The binder covered a patch of strands and loops on the bacterial hydrogenase assembly protein HupF, a surface that mixes nonpolar, polar and charged side chains.

Target sequence: MCLAIPAKVIELAQDMATVEVGGVHRRISTLMVPELELGDYVITHAGFALHKVQEDDALASLELLRELTEKVPQEGTGE

Starting binder, a 119-residue nanobody (VHH): QVKLQESGGGLVQPGESLTLSCAVSVRIDNFNLLGWYRQAPGKQREMVASILDIGILKYLDSVKGRFTVSRDNTKNTVKLQMNSLKPEDTAIYYCNAILEEGGDAYDYWGQGTQVTVSS

In silico complex, binder last:
Amino acid sequence: MCLAIPAKVIELAQDMATVEVGGVHRRISTLMVPELELGDYVITHAGFALHKVQEDDALASLELLRELTEKVPQEGTGE
Amino acid sequence: QVKLQESGGGLVQPGESLTLSCAVSVRIDNFNLLGWYRQAPGKQREMVASILDIGILKYLDSVKGRFTVSRDNTKNTVKLQMNSLKPEDTAIYYCNAILEEGGDAYDYWGQGTQVTVSS
């Protein structure tokens, strides 16, 4: 079972989007969620968006995931 | 390099059938999404039928029950069986595939094949 990590839509082009998680950009298909808009958060599977999530829920999930994966002190403090 | 090539388009009368075929230059076993889109003049391109790697088939509502998408992994082809064609199905039909690699989705498109259903 893959961990579902919300990604933020930062660019849209017809049937594709660029999403961002933790500064990493990924290109995905929007076929399953054609109503996506810039700034929306989505759950993805291997190259396509599965469903949109509410911003508050996405931010809470990302914070929880950050806490679970946190390691040595942050090197990008202030970034 | 992944190449997609459609065939099978043409001019038909309402109620007739056509089979579109898409030949893929590489094995299609690992593609995350395979399917068909169409674009009529003056309209946005719309998804018609898709096969997702999670075992789901997705169809545009207006074609459900009339169109069937399928794949043949042995021949590396994707097919669209179009029955009971209507003038509103007139469009250029494009084969589309999505392959995820290194965390990114790469989309591939054919050149398109014209389907015209006379009014």

Residues are numbered sequentially along each chain, not by an antibody scheme. The target patch comprised M16, H25 to S29, H45, F48 and L50 in strands, and D15, L31, M32, P34, A46 and G47 in loops. All structures and outcomes here came from computational prediction, and none was measured in a laboratory. Every change was made in the binder and compared with the best design so far, initially the starting sequence, whose position on the target was uncertain.

Trial 1, L33->N + S50->I + L52->Y + E100->P, gave a predicted loss. The changes spanned all three CDRs, making position 33 polar, enlarging positions 50 and 52, and replacing an acid in CDR3 with a rigid proline. Neither design could be placed reliably on the target, so contacts offered no explanation. The starting sequence was kept.

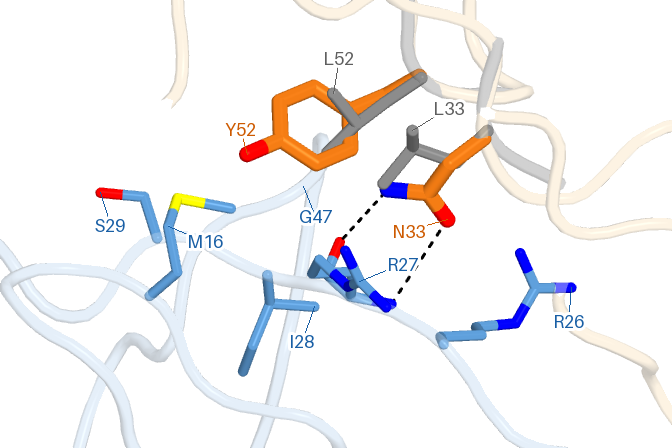
L52->Y and L33->N near target M16, R26 to S29 and G47, with the old binder laid onto the new pose (old side chains gray, new ones orange, target residues blue). Only one of the repeated predictions is pictured each time, with dashes for its possible hydrogen bonds; the text goes by what most predictions agree on, which may be fewer bonds.

For trial 2, L52->F + I54->G + D104->R + A105->S, the predicted effect was negative. CDR2 gained an aromatic ring and lost a branched side chain, while CDR3 underwent a charge reversal and gained a hydroxyl. The binding geometry remained unresolved, and the loss could not be traced to any one change. All four were discarded.

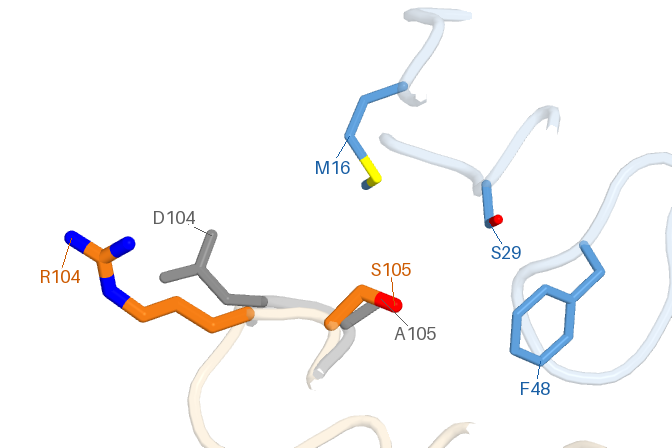
A105->S and D104->R near target M16, S29 and F48, with the old binder laid onto the new pose.

In trial 3, G103->V was expected to give a weaker binder. Valine restricts a backbone that glycine leaves flexible, but without a dependable pose it was unclear how that mattered in CDR3. The starting sequence remained the best design so far.

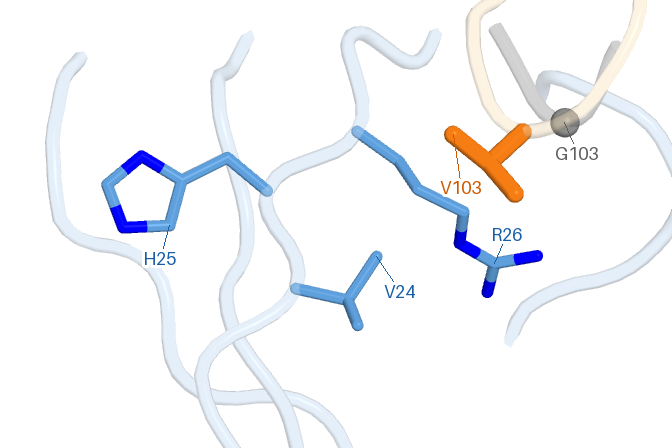
G103->V with target V24, H25 and R26.

Trial 4, N32->G, produced a predicted gain. The nanobody now took up a defined position, with this CDR1 glycine lightly brushing target A46 and F48. Since glycine has no side chain to contribute, the benefit probably came from clearing space or from letting the loop bend differently. The change was carried forward.

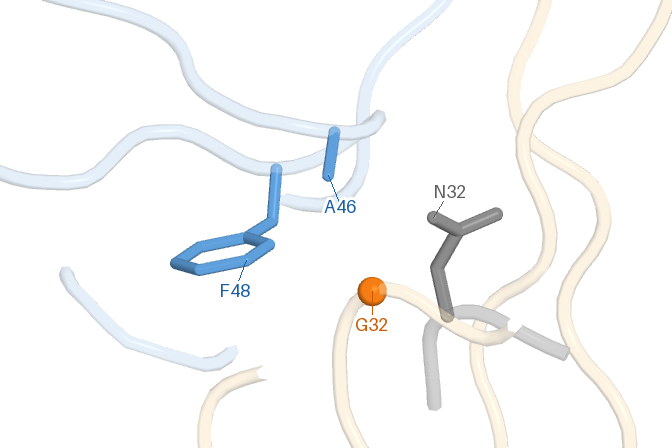
N32->G with target A46 and F48.

The predicted effect of I54->T in trial 5 was positive. This CDR2 position only grazed target H45, both before and after, so the contacts did not account for the gain. A smaller, more polar side chain may simply have suited the edge of the interface. T54 was retained.

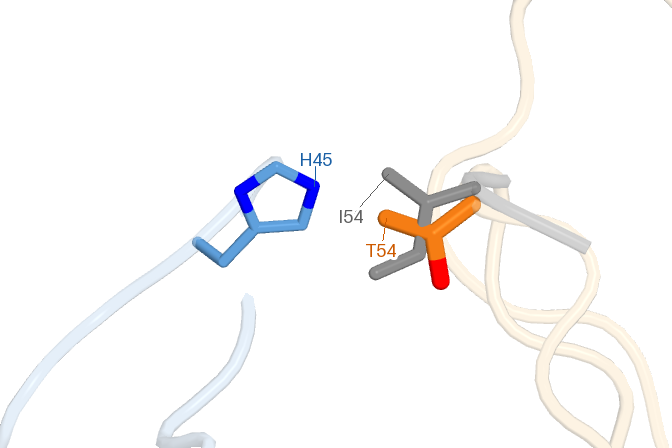
I54->T with target H45.

Trial 6 introduced N96->I + I98->V in CDR3, for a predicted gain. Binder N96 had scarcely reached target L31, whereas isoleucine rested against it. The shorter V98 kept its contact with target S29 but gave up target G47, and binder E100 lost its hydrogen bond to the G47 backbone.

The framework also became more involved: binder Y37 formed a hydrogen bond to the backbone of target L31, and binder M47 settled against target L31 and M32. Better burial of these nonpolar target residues plausibly outweighed what was lost, although the two changes were not tested separately. Both were carried forward.

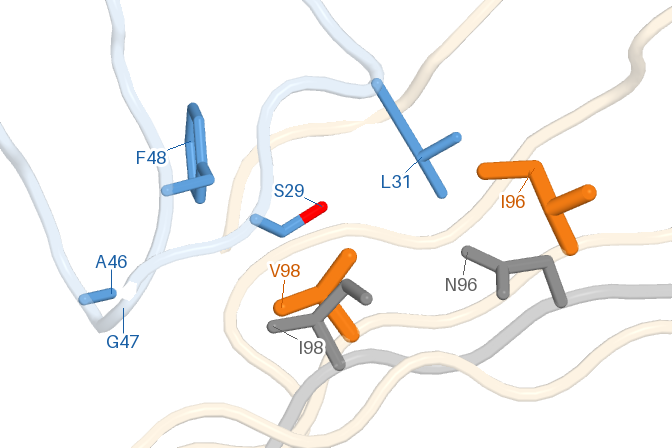
I98->V and N96->I with target S29, L31, A46, G47 and F48.

In trial 7, E100->D left predicted binding essentially unchanged. Although shorter by a methylene group, the aspartate in CDR3 preserved both the salt bridge to target R26 and the contact with target A46 and G47. The site appeared to accept either acid, and E100 stayed.

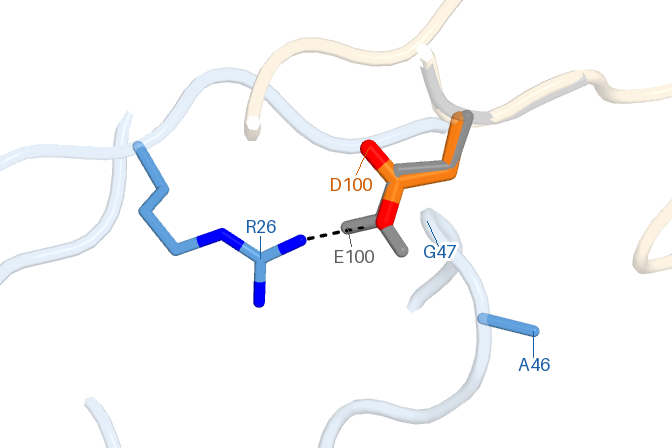
E100->D with target R26, A46 and G47.

Trial 8, T54->I + D107->K, resulted in a large predicted loss. Binder D107, in CDR3, had formed a hydrogen bond to target S29 and lain against L31, despite being close to the like-charged target D15. Lysine might have seemed a natural partner for D15, yet the variant no longer had a reliable pose. Its long side chain may have fitted poorly, but the return to I54 beside target H45 also undid an earlier gain, so the causes could not be separated. Neither change was kept.

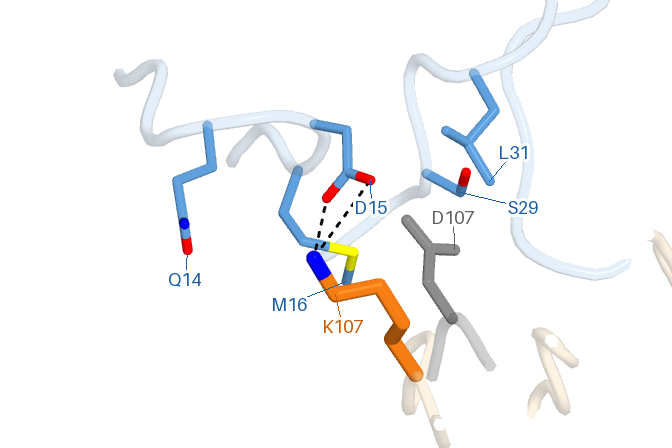
D107->K with target Q14, D15, M16, S29 and L31.

With G32->L in trial 9, the nanobody was expected to be a much weaker binder. The light contact of glycine with target A46 and F48 gave way to an uncertain placement of the whole binder. Both polar asparagine and nonpolar leucine had now fared worse than glycine, which suggested that space or backbone freedom mattered more here than polarity. G32 was kept.

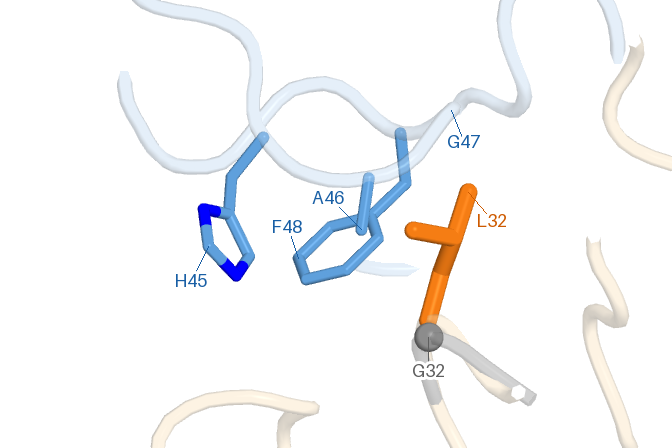
G32->L near target H45, A46, G47 and F48, with the variant laid onto the earlier design's pose.

Trial 10 combined N30->D + E100->D + G103->V + D107->N, and the predicted effect was positive. Binder N107 kept the hydrogen bond to target S29 and the contact with L31. It also replaced the like-charge encounter with target D15 by a hydrogen bond to that residue's backbone, which an amide can donate and a carboxylate cannot.

Binder G103 had made a backbone hydrogen bond to target R26, whereas V103 paired backbone to backbone with R27, and binder D104 lost its own bond to the R27 backbone. Binder D100 stayed against target A46 and G47, gaining a hydrogen bond to the G47 backbone but lacking the salt bridge to R26. Position 30, in CDR1, made no consistent contact in either form.

Relief of repulsion at position 107 was a plausible contributor, but no change was isolated. G103->V had given a predicted loss on its own in the starting sequence, so it was either context dependent or offset by the others. All four changes were carried forward.

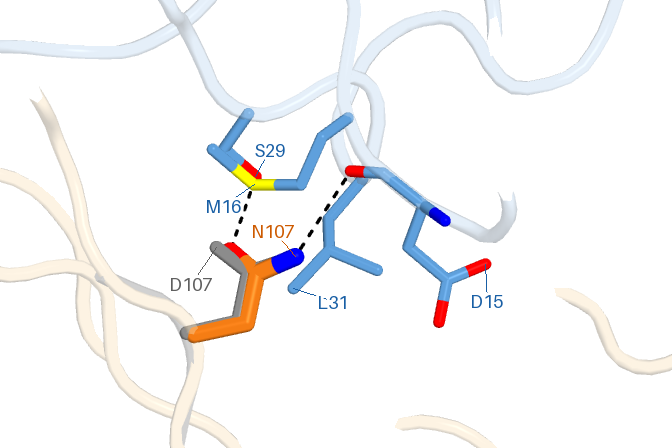
D107->N with target D15, M16, S29 and L31.

The reversion D100->E in trial 11 had a roughly neutral predicted effect. Glutamate restored the salt bridge to target R26 while keeping the contact with A46 and G47 and the hydrogen bond to the G47 backbone. The ion pair therefore seemed to add little, perhaps because water competes well for charges on a protein surface. D100 remained.

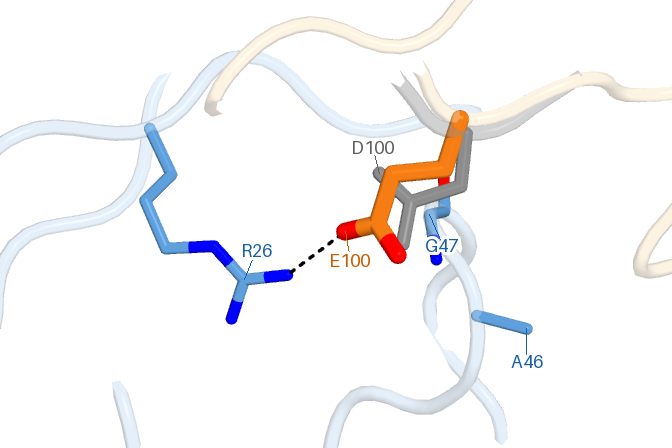
D100->E with target R26, A46 and G47.

A large predicted loss followed S50->T + N107->D in trial 12. In CDR2, threonine pressed against target M32, which serine had only skimmed, while binder M47 lost contact with target L31. Aspartate at 107 still reached target S29 and L31, but it gave up the bond to the D15 backbone and again put two negative charges close together. Renewed repulsion and disturbed packing could each have contributed, and both changes were dropped.

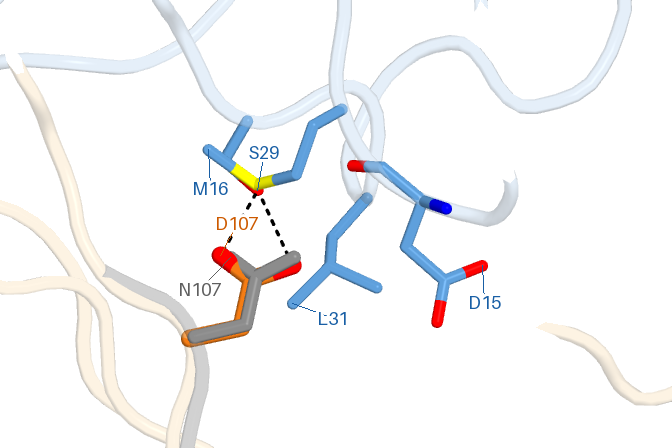
N107->D with target D15, M16, S29 and L31.

Trial 13 tested N107->R alone, and the predicted effect was strongly negative. Asparagine had engaged target D15, S29 and L31, whereas with arginine the binder could not be confidently positioned. Together with the lysine variant, this suggested that a long, positive side chain did not suit the site, despite the neighboring acid. N107 was retained.

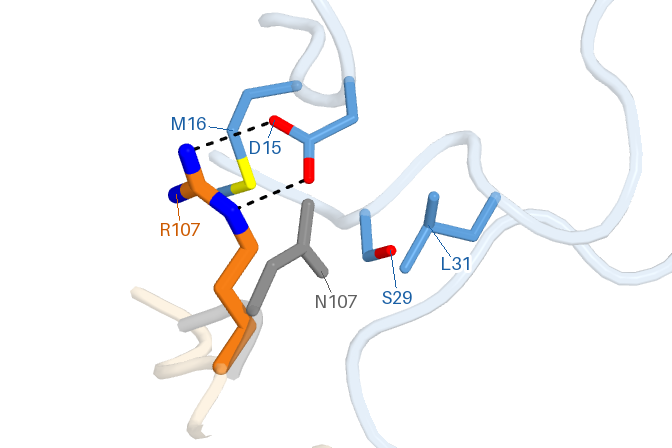
N107->R with target D15, M16, S29 and L31.

In trial 14, L33->W was expected to make a far weaker binder. Leucine at this CDR1 position had sat against target M32 and F48. Tryptophan kept those contacts and extended to target L31, and binder L52 newly reached M32, but binder M47 and I96 both lost their hold on L31. The bulky ring appeared to displace side chains that already fitted well, so L33 stayed.

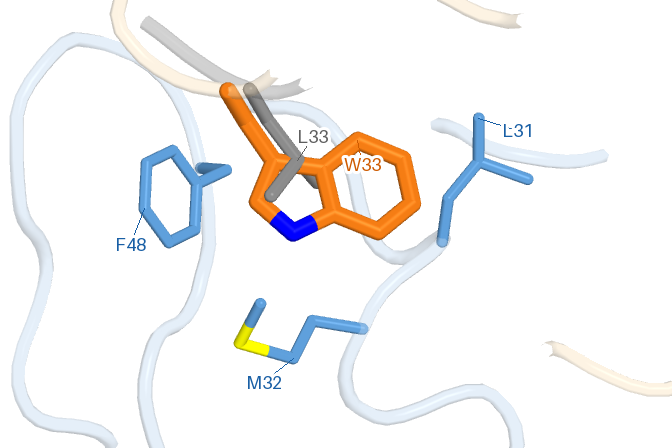
L33->W with target L31, M32 and F48.

Trial 15, L33->P + I96->S, brought a large predicted loss. Proline still touched target M32 and F48, but the small, polar S96 made no lasting contact where isoleucine had met target L31. Binder M47 also came away from L31, and binder D53 no longer rested against target H45. Uncovering L31 was a likely cause, though proline may also have distorted CDR1. Neither change was adopted.

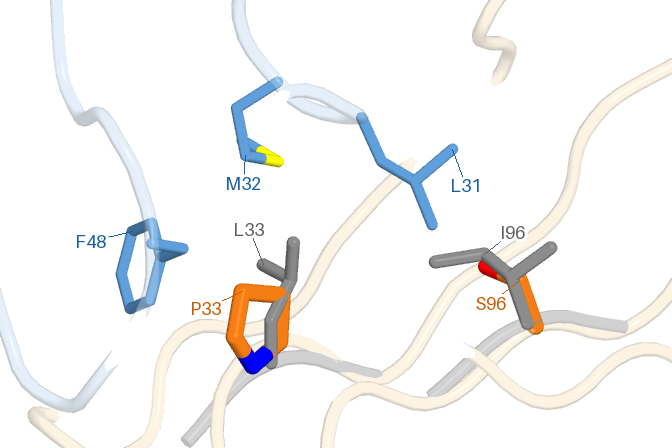
L33->P and I96->S with target L31, M32 and F48.

For L52->K + D53->L + G102->Q + N107->V in trial 16, the predicted effect was strongly negative. In CDR2, a charge replaced the leucine lying against target F48, and a nonpolar side chain replaced the aspartate hydrogen-bonded to target H45. In CDR3, glutamine added bulk where glycine had grazed target R26, and valine could not reproduce the side-chain hydrogen bonds of N107 to target D15 and S29. No trustworthy pose remained to show which mattered most, and the set was rejected.

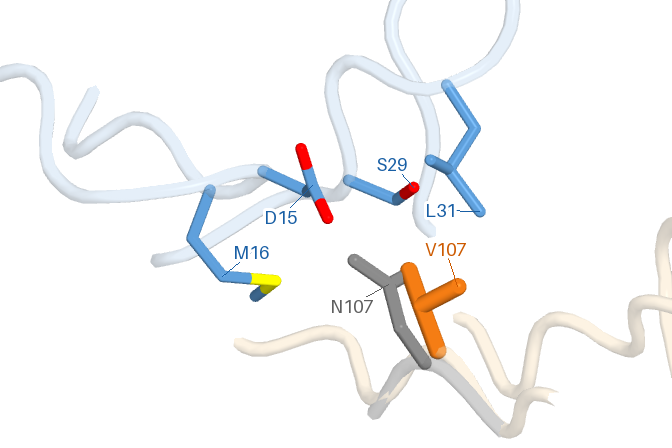
N107->V near target D15, M16, S29 and L31, with the variant laid onto the earlier design's pose.

Trial 17, V98->P + D100->L, led to a large predicted loss. Proline touched target L31 and F48 in addition to S29, while leucine stayed against target A46 and G47 without the hydrogen bond to the G47 backbone. Binder V103 lost its backbone pairing with target R27, although binder D104 regained a bond to the R27 backbone and binder N107 reached target M16. The new contacts did not compensate, possibly because CDR3 had shifted away from a better hydrogen-bonding arrangement. Both changes were discarded.

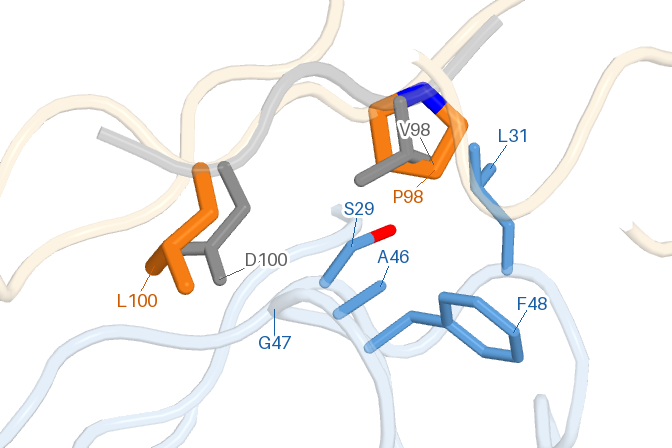
V98->P and D100->L with target S29, L31, A46, G47 and F48.

The best design overall was that of trial 10, which carried N30->D + N32->G + I54->T + N96->I + I98->V + E100->D + G103->V + D107->N. It had a confidently modelled interface and was expected to be a much stronger binder than the starting nanobody.

Final sequence: QVKLQESGGGLVQPGESLTLSCAVSVRIDDFGLLGWYRQAPGKQREMVASILDTGILKYLDSVKGRFTVSRDNTKNTVKLQMNSLKPEDTAIYYCIAVLDEGVDAYNYWGQGTQVTVSS

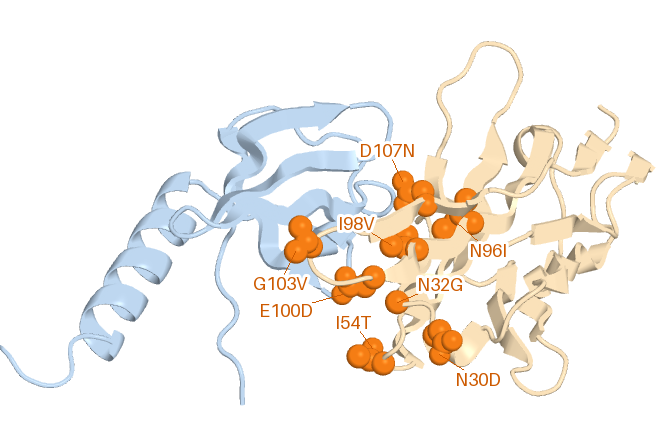
The whole final complex, with the target in pale blue, the binder in pale orange and the side chains that differ from the start as orange spheres.

Taken together, the predictions favored closely fitted nonpolar cover for target L31, M32 and F48. Binder I96, M47, Y37 and W109 surrounded L31; binder L33, M47 and K58 met M32; and binder L33 and L52 met F48. Aliphatic side chains of moderate size suited positions 33 and 96, with glycine preferred at 32 and threonine over isoleucine at 54.

Around this core, the predictions favored well-placed hydrogen bonds. A neutral amide at binder position 107 served target S29 and the D15 backbone, and either acid at 100 could engage the target G47 backbone. In the final model, binder V103 and A105 also paired with the backbone of target R27, Y37 bonded to that of L31, and D53 bonded to H45, although their individual contributions were not established.

The clearest things to avoid were a bulky residue at binder position 32, tryptophan at 33 and arginine at 107. Changes made in combination also argued against other charges at 107, serine at 96 and proline at 33 or 98. Added contacts or an added salt bridge did not by themselves improve predicted binding, and every variant that loosened the packing around target L31 showed a large predicted loss.